# Substitutions in a nanobody against Pseudomonas ribosome modulation factor

The target is ribosome modulation factor from Pseudomonas: MAVDLPIPAPSGFDCWNRSLQGAFKKGVLAFLDGKPVSDCPYRDKRKDDGRLSWSRSYITAWHSGYQHCQRQQEAASE

The starting nanobody, numbered sequentially along its chain, is: EVQLVESGGGLVQAGGSLRLSCVASGIDLDFLLAAWYRQPPGNERDWVATIDLFETNYADSVKGRFTVSRDNAKNTLYLQMNSLEPEDTATYYCWDFFIQIWGQGTLVTVSS

Predicted complex (target, then binder):
Amino acid sequence: MAVDLPIPAPSGFDCWNRSLQGAFKKGVLAFLDGKPVSDCPYRDKRKDDGRLSWSRSYITAWHSGYQHCQRQQEAASE
Amino acid sequence: EVQLVESGGGLVQAGGSLRLSCVASGIDLDFLLAAWYRQPPGNERDWVATIDLFETNYADSVKGRFTVSRDNAKNTLYLQMNSLEPEDTATYYCWDFFIQIWGQGTLVTVSS
């Protein structure tokens, strides 16, 4: 049921919304492909009063995947 | 069995402070994108604050008085509320965007 990752998943990943699991995976894959953080395909559609929209959740998930993979690779190198 | 549980509410005099907590149970949750909302008596639920990877954001009515934070070691989201006003009286709820569940709420009553 959960999205497959090429690296160990973070705790609680199976309980996340499936679309956000997918966004996380795209972040992981972007890091593995050597792409910069600017490659994030999601755009922030923030409300006028500073309230978050659903678009921020995809951005956050993508960056979390990118950083998760980065941290795991750094730990393996050390 | 996954739950978010708010606590720390109560009765406090105007000008006082409270710290609310939101604890995830049944899951190890870092609160990567989470928010506090409040529902005043007889009104709709209003956004209070959001915390994500990059920043925190606050409703204008609480800026400078409320601070959202997280403690990943304890899987806990906090809302520090200072300089409380009677208009802050509400049931306060936490929300996590990744698991998409609400907590049960904790009542804050601010007396003048």

All structures and binding effects here are model predictions, and experiments might show something different.

## Leu29→Ser

The first candidate puts serine in place of the nanobody's Leu29, a CDR1 residue with no steady hold on the target. Computed binding goes down, and the starting sequence remains the working design. The variant cannot be placed on the target with confidence. Contacts do not explain this, though the leucine may support its own loop.

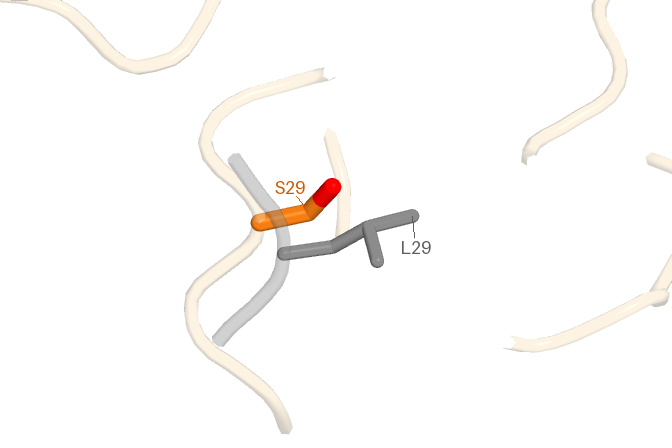
Leu29→Ser, with the old side chain gray and the new one orange; target residues, blue in close-ups, are too distant to appear here. Only one of the repeated predictions is pictured each time, with dashes for its possible hydrogen bonds; the discussion ignores those that don't recur across predictions.

## Leu32→His and Asp52→Leu

Leu32 in CDR1 grazes the target's Trp16, Thr60 and Ser64, while Asp52 in CDR2 forms a salt bridge with target Arg56. Changing them to histidine and leucine lowers computed binding, and no reliable pose emerges. Removing the charge that pairs with Arg56 is a plausible cause, but the histidine could also contribute.

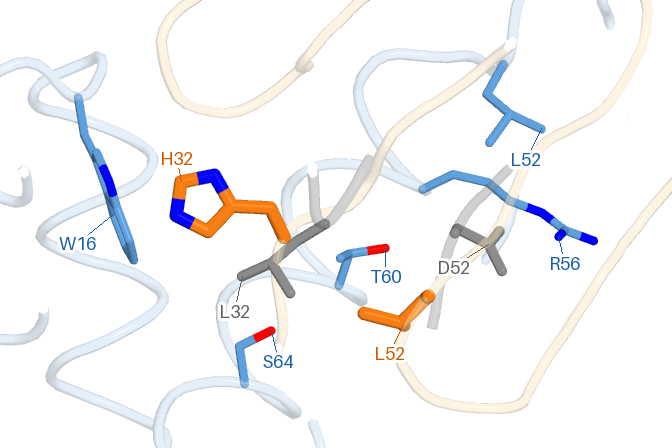
Leu32→His and Asp52→Leu, with target Trp16, Leu52, Arg56, Thr60 and Ser64.

## Leu33→Trp

Here tryptophan replaces the binder's Leu33, which rests against target Leu52, Ser57 and Thr60. Computed binding falls, so leucine stays. The complex is too uncertain to read new contacts from, but the fused rings may be too broad for this space.

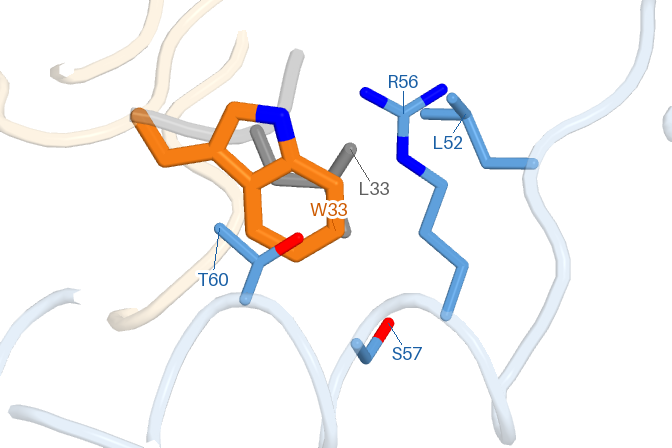
Leu33→Trp beside target Leu52, Arg56, Ser57 and Thr60.

## Asp28→Phe and Ile99→Gln

Asp28 in CDR1 lies against target Ser11, and Ile99 in CDR3 against target Cys15 and Trp16. With phenylalanine and glutamine in their places, computed binding goes down. The nanobody finds no convincing placement. A polar amide may suit that nonpolar patch less well than isoleucine, although the two substitutions cannot be separated.

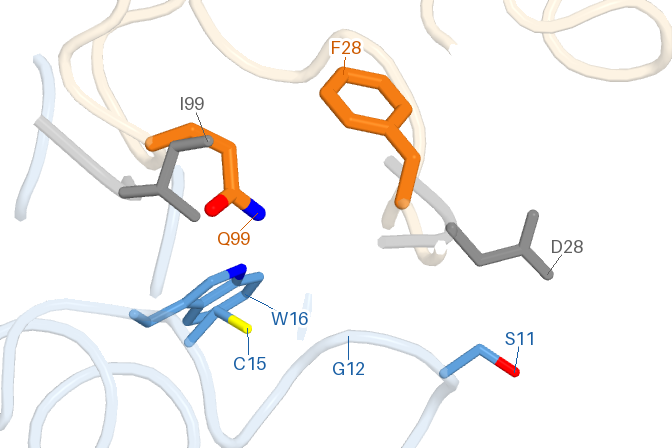
Asp28→Phe and Ile99→Gln, with target Ser11, Gly12, Cys15 and Trp16.

## Glu55→Asp and Asn57→Asp

Two CDR2 residues become aspartate: Glu55, which forms salt bridges with target Arg46 and Arg56, and Asn57, which only brushes target Arg46 and Gly50. Computed binding goes up, and both substitutions enter the working design.

The shorter Asp55 hardly reaches Arg56, but Asp57 takes up that salt bridge and settles against Gly50. Elsewhere, the binder's Ala35 and Trp95 now meet target Leu52, and its Thr50 hydrogen-bonds to the Gly50 backbone. The gain may come from closer seating against this target loop.

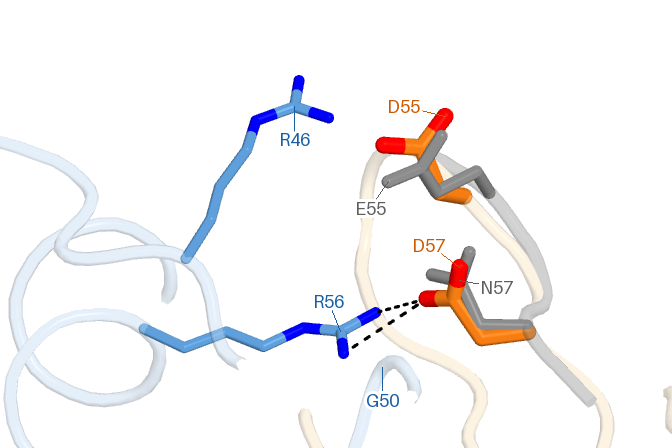
Glu55→Asp and Asn57→Asp near target Arg46, Gly50 and Arg56.

## Asp57→Glu and Gln100→Asn

This candidate lengthens the binder's Asp57, partner of target Gly50 and Arg56, and shortens its Gln100, which leans on target Trp54. The result is a large drop in computed binding, with no dependable pose. Both functional groups are preserved, so reach probably matters at one or both positions.

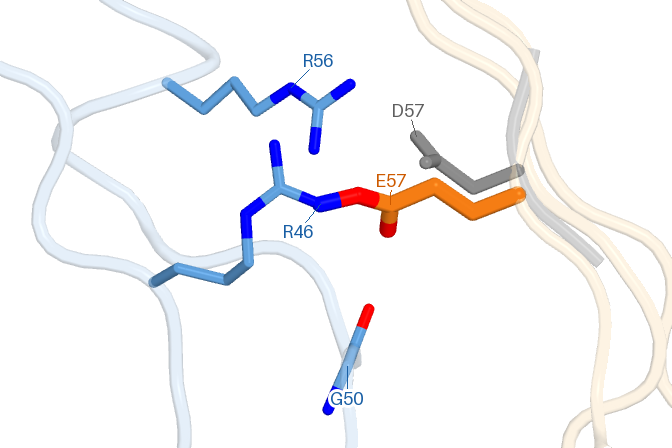
Asp57→Glu with target Arg46, Gly50 and Arg56.

## Leu33→Ala and Ala34→Thr

In the working design, Leu33 contacts target Leu52, Arg56 and Ser57, and Ala34 just reaches Leu52. When they become alanine and threonine, computed binding declines.

Ala33 keeps only a faint touch on Ser57, and Thr34 has no steady partner. The binder's Phe54 gains target Ile59 and Thr60, but its Ala35, Thr50 and Asp57 lose interactions with the target's Gly50 and Leu52. A methyl group at position 33 probably leaves the space underfilled.

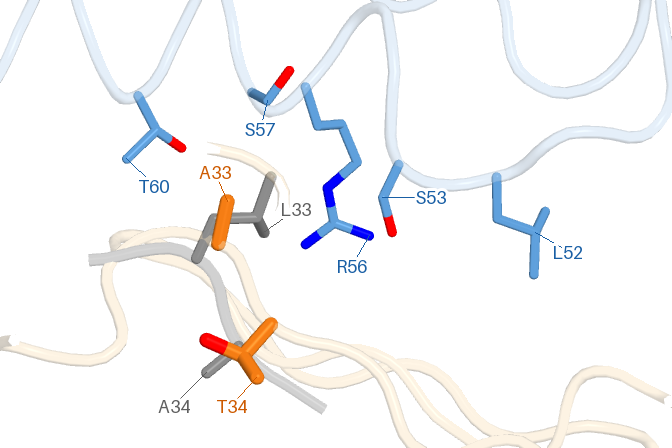
Leu33→Ala and Ala34→Thr, with target Leu52, Ser53, Arg56, Ser57 and Thr60.

## Asp28→Gln and Gln100→Trp

Glutamine replaces the binder's Asp28, next to target Ser11, and tryptophan replaces its Gln100, next to target Trp54. Computed binding goes down sharply. No trustworthy complex is available to show why, though the bulky indole may be hard to accommodate beside Trp54.

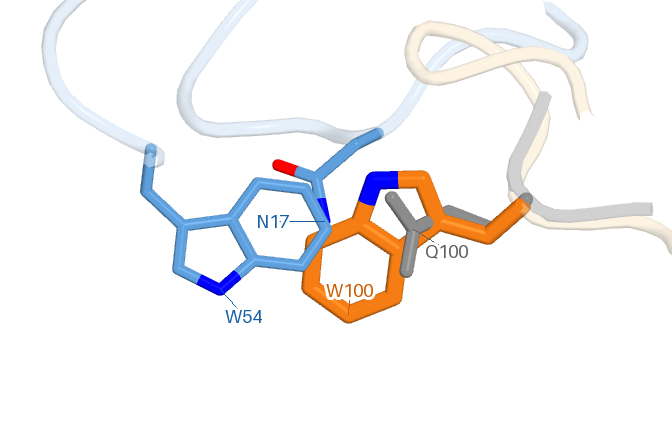
Gln100→Trp with target Asn17 and Trp54.

## Leu53→Arg and Phe54→Leu

The CDR2 neighbours Leu53 and Phe54 both press on target His63. Substituting arginine and leucine sends computed binding down.

Arg53 only skims target Gln67 and Ser64, and Leu54 makes no lasting contact. The binder's Gln100 picks up target Asn17, but packing against target Gly50, Leu52 and Ser53 thins. The original hydrophobic pair seems better suited to covering the helix around His63.

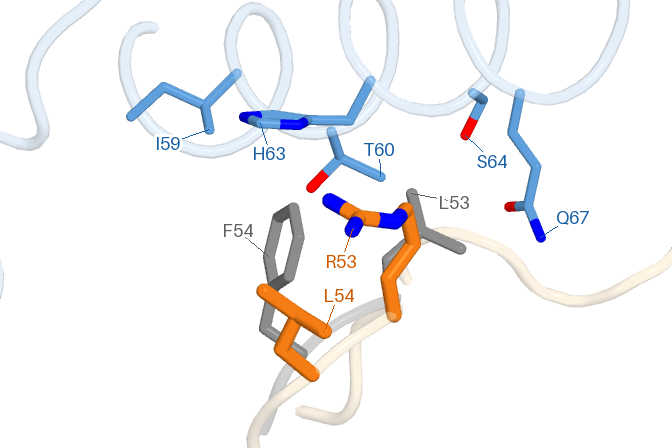
Leu53→Arg and Phe54→Leu, with target Ile59, Thr60, His63, Ser64 and Gln67.

## Asp28→Pro and Ile99→Gln

The binder's Asp28, on target Ser11, becomes proline, while its Ile99, on target Cys15 and Trp16, becomes glutamine. Computed binding ends up below that of the working design.

Pro28 keeps the Ser11 contact. Gln99 stays on Cys15 and hydrogen-bonds to the backbone of target Gly12, but lets go of Trp16. The new bond may not repay the loss of nonpolar packing and the cost of taking an amide out of water.

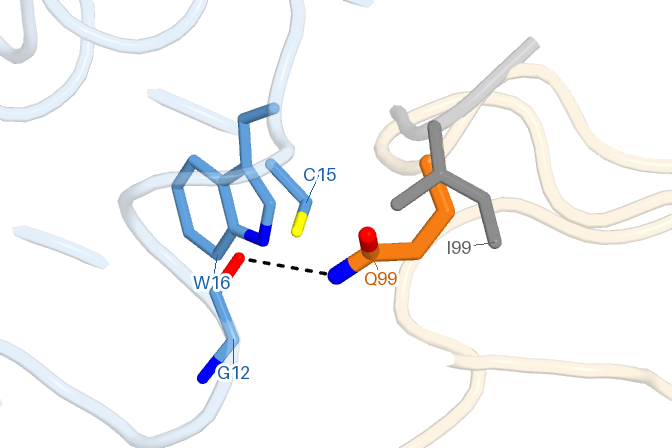
Ile99→Gln beside target Gly12, Cys15 and Trp16.

## Asp28→Leu and Phe97→Leu

Leucine goes in at both Asp28, which touches target Ser11, and Phe97, a CDR3 residue spanning target Leu52, Ser53, Trp54 and Ser57. Computed binding drops. Leu28 still meets Ser11, whereas Leu97 retains only Ser57, suggesting that the short, branched side chain cannot reach enough of this surface.

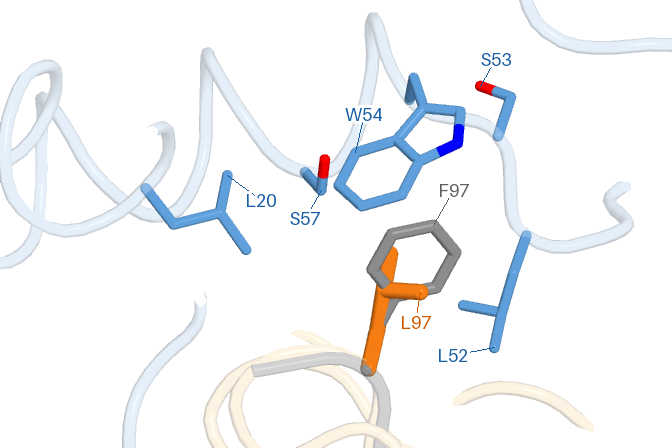
Phe97→Leu with target Leu20, Leu52, Ser53, Trp54 and Ser57.

## Asp28→Thr and Leu32→Tyr

The working design's Asp28 and Leu32 sit against target Ser11 and Trp16, respectively. Exchanging them for threonine and tyrosine reduces computed binding.

Both contacts survive, and Tyr32 adds target Ser64. However, the binder's Ile27, Leu33 and Ala35 lose their respective contacts with target Cys15, Arg56 and Leu52. The larger ring may gain its contact by displacing the rest of CDR1.

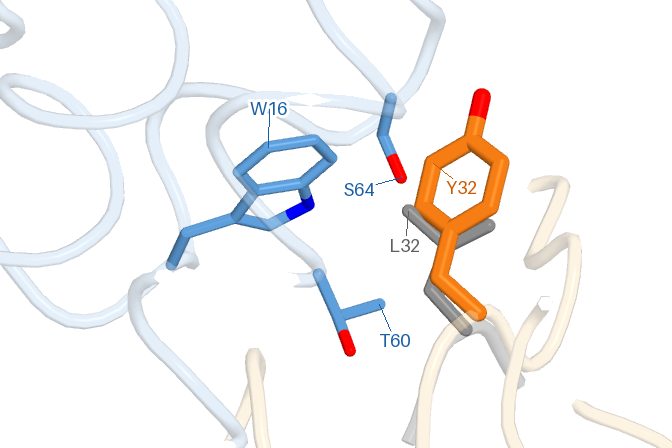
Leu32→Tyr with target Trp16, Thr60 and Ser64.

## Phe31→Leu and Asp55→Glu

The binder's Phe31, with no steady target partner, becomes leucine, and its Asp55, lightly touching target Arg56, returns to glutamate. Computed binding goes down. Leu31 also lacks a partner and Glu55 still only grazes Arg56, so the contacts leave this result unexplained.

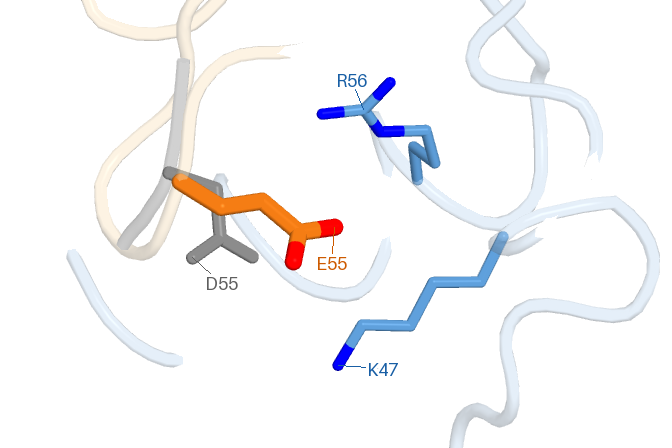
Asp55→Glu near target Lys47 and Arg56.

## Asp28→Ser and Phe98→Leu

Serine replaces the binder's Asp28, beside target Ser11, and leucine replaces its Phe98. That CDR3 ring nestles among target Trp16, Leu20, Thr60 and Ala61, while the residue's backbone hydrogen-bonds to that of target Asn17. Computed binding falls steeply.

Leu98 preserves the backbone bond and the Trp16 contact but loses the others, and Ser28 merely brushes target Ser11 and Gly12. Interactions with target Gly50 and Leu52 also slip, despite gains elsewhere. Incomplete filling of the phenylalanine's pocket is the likeliest cause, though that substitution is not tested alone.

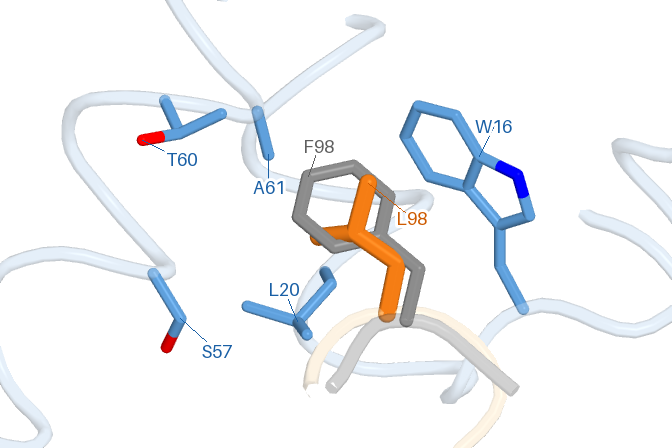
Phe98→Leu among target Trp16, Leu20, Ser57, Thr60 and Ala61.

## Leu33→Tyr

Tyrosine takes the place of the binder's Leu33, which contacts target Leu52, Arg56 and Ser57. Computed binding rises, and Tyr33 joins the working design.

The ring keeps those partners, and the residue adds a hydrogen bond to the backbone of target Ser53. The binder's Phe54 gains target Ile59, although its Thr50 leaves Leu52 and its Asp57 loses the Arg56 salt bridge. Tyrosine probably fits because it is narrower than tryptophan and, unlike leucine, offers a hydroxyl for bonding.

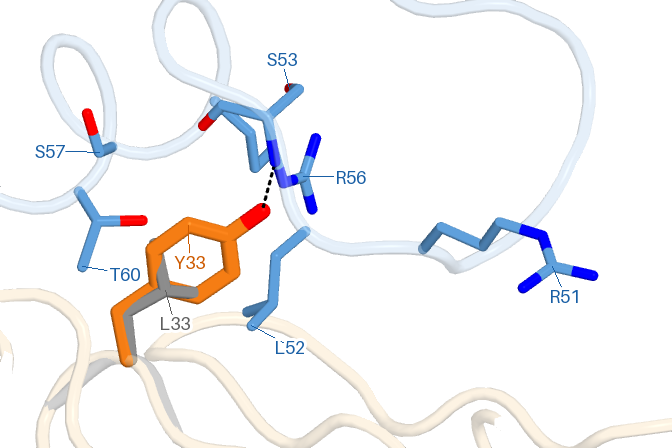
Leu33→Tyr with target Arg51, Leu52, Ser53, Arg56, Ser57 and Thr60.

## Tyr33→Leu and Gln100→Gly

This candidate returns Tyr33, with its packing and its bond to target Ser53, to leucine, and trims Gln100, now only grazing target Trp54, to glycine. Computed binding goes down by a wide margin.

Leu33 holds only target Ser57, Gly100 has no stable contact, and the hold on target Gly50 loosens. Losing tyrosine presumably accounts for part of the drop, and glycine may also make CDR3 too flexible.

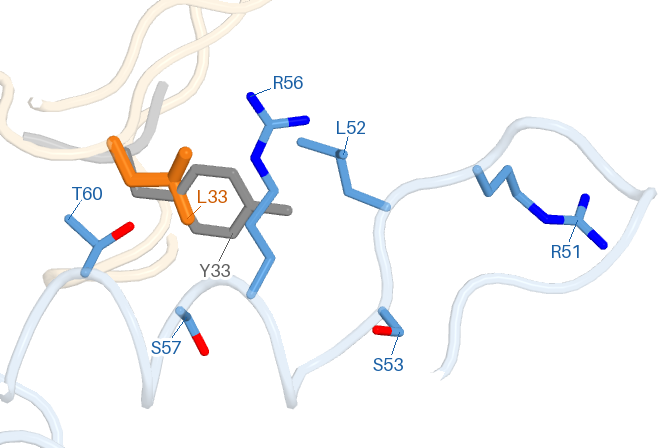
Tyr33→Leu with target Arg51, Leu52, Ser53, Arg56, Ser57 and Thr60.

## Ala35→Val and Asp52→Gln

The binder's Ala35 abuts target Leu52, and its Asp52 pairs with target Arg56. Valine and glutamine at these positions bring computed binding far down, leaving no credible pose. As with leucine at binder position 52, the missing charge is a suspect, but valine could also crowd the target.

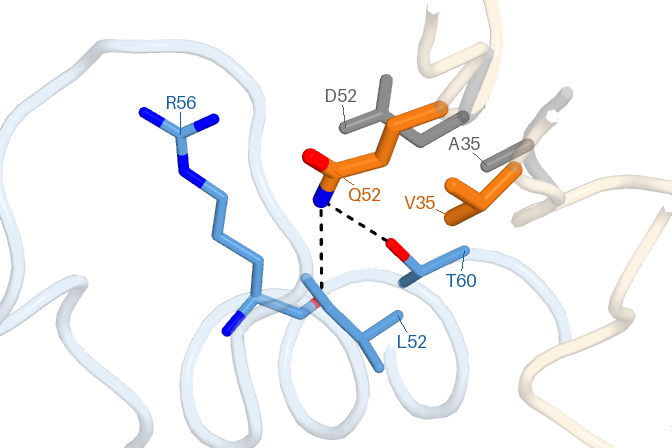
Ala35→Val and Asp52→Gln, with target Leu52, Arg56 and Thr60.

## Asp57→Asn and Phe97→Met

The binder's Asp57, resting on target Gly50, reverts to asparagine, and its Phe97, against target Leu52, Ser53, Trp54 and Ser57, becomes methionine. Computed binding goes up, and both substitutions are kept.

Asn57 stays on Gly50, and with the salt bridge already gone, a charge there may be unnecessary. Met97 touches less than phenylalanine did, but holds Ser57 as well as Trp54, which leucine lost. Its flexible, unbranched chain may fit more comfortably, though neither substitution can be credited alone.

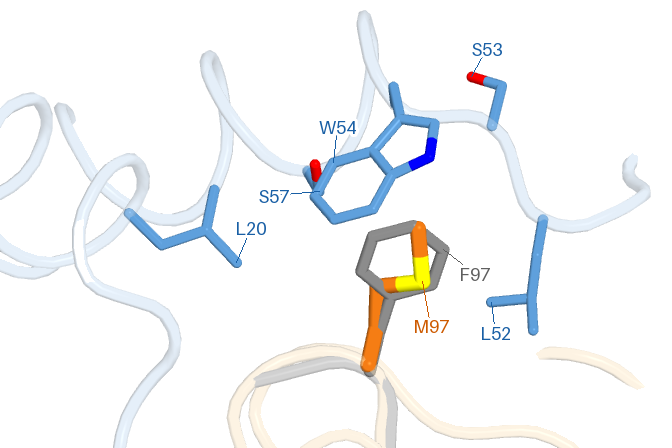
Phe97→Met with target Leu20, Leu52, Ser53, Trp54 and Ser57.

## The resulting design

That last candidate is the best overall, carrying Leu33→Tyr, Glu55→Asp and Phe97→Met, with computed binding far above that of the starting nanobody. Its sequence is: EVQLVESGGGLVQAGGSLRLSCVASGIDLDFLYAAWYRQPPGNERDWVATIDLFDTNYADSVKGRFTVSRDNAKNTLYLQMNSLEPEDTATYYCWDMFIQIWGQGTLVTVSS

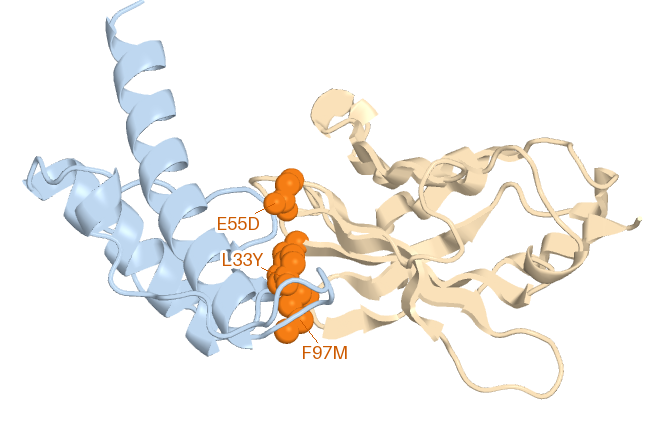
The final complex, with the target pale blue, the binder pale orange, and Tyr33, Asp55 and Met97 as orange spheres.

## What this target wants from a binder

The predictions favor a hydrophobic stretch in CDR3: Phe98 filling the pocket formed by target Trp16, Leu20, Thr60 and Ala61, Ile99 covering target Cys15 and Trp16, and Met97 reaching target Trp54 alongside Gln100. In CDR1 they favor Tyr33, which combines packing with a hydrogen bond to the target backbone and is the only gain traced to a single substitution. It surrounds target Leu52 together with the binder's Ala35, Tyr37 and Trp95.

In CDR2, the preferred arrangement has short acidic side chains, Asp52 and Asp55, facing target Arg56, and hydrophobic Leu53 and Phe54 over target His63. The binder's Thr50, Asn57 and framework Trp47 hold the loop around target Gly50.

Predicted binding suffers in candidates that neutralize binder position 52, put leucine at 97 or 98, make 99 polar, replace Gln100, or put alanine or tryptophan at 33. Most of these warnings come from paired substitutions, so the blame is tentative. The predictions also favor keeping the binder's Leu29, even though it makes no steady contact with the target.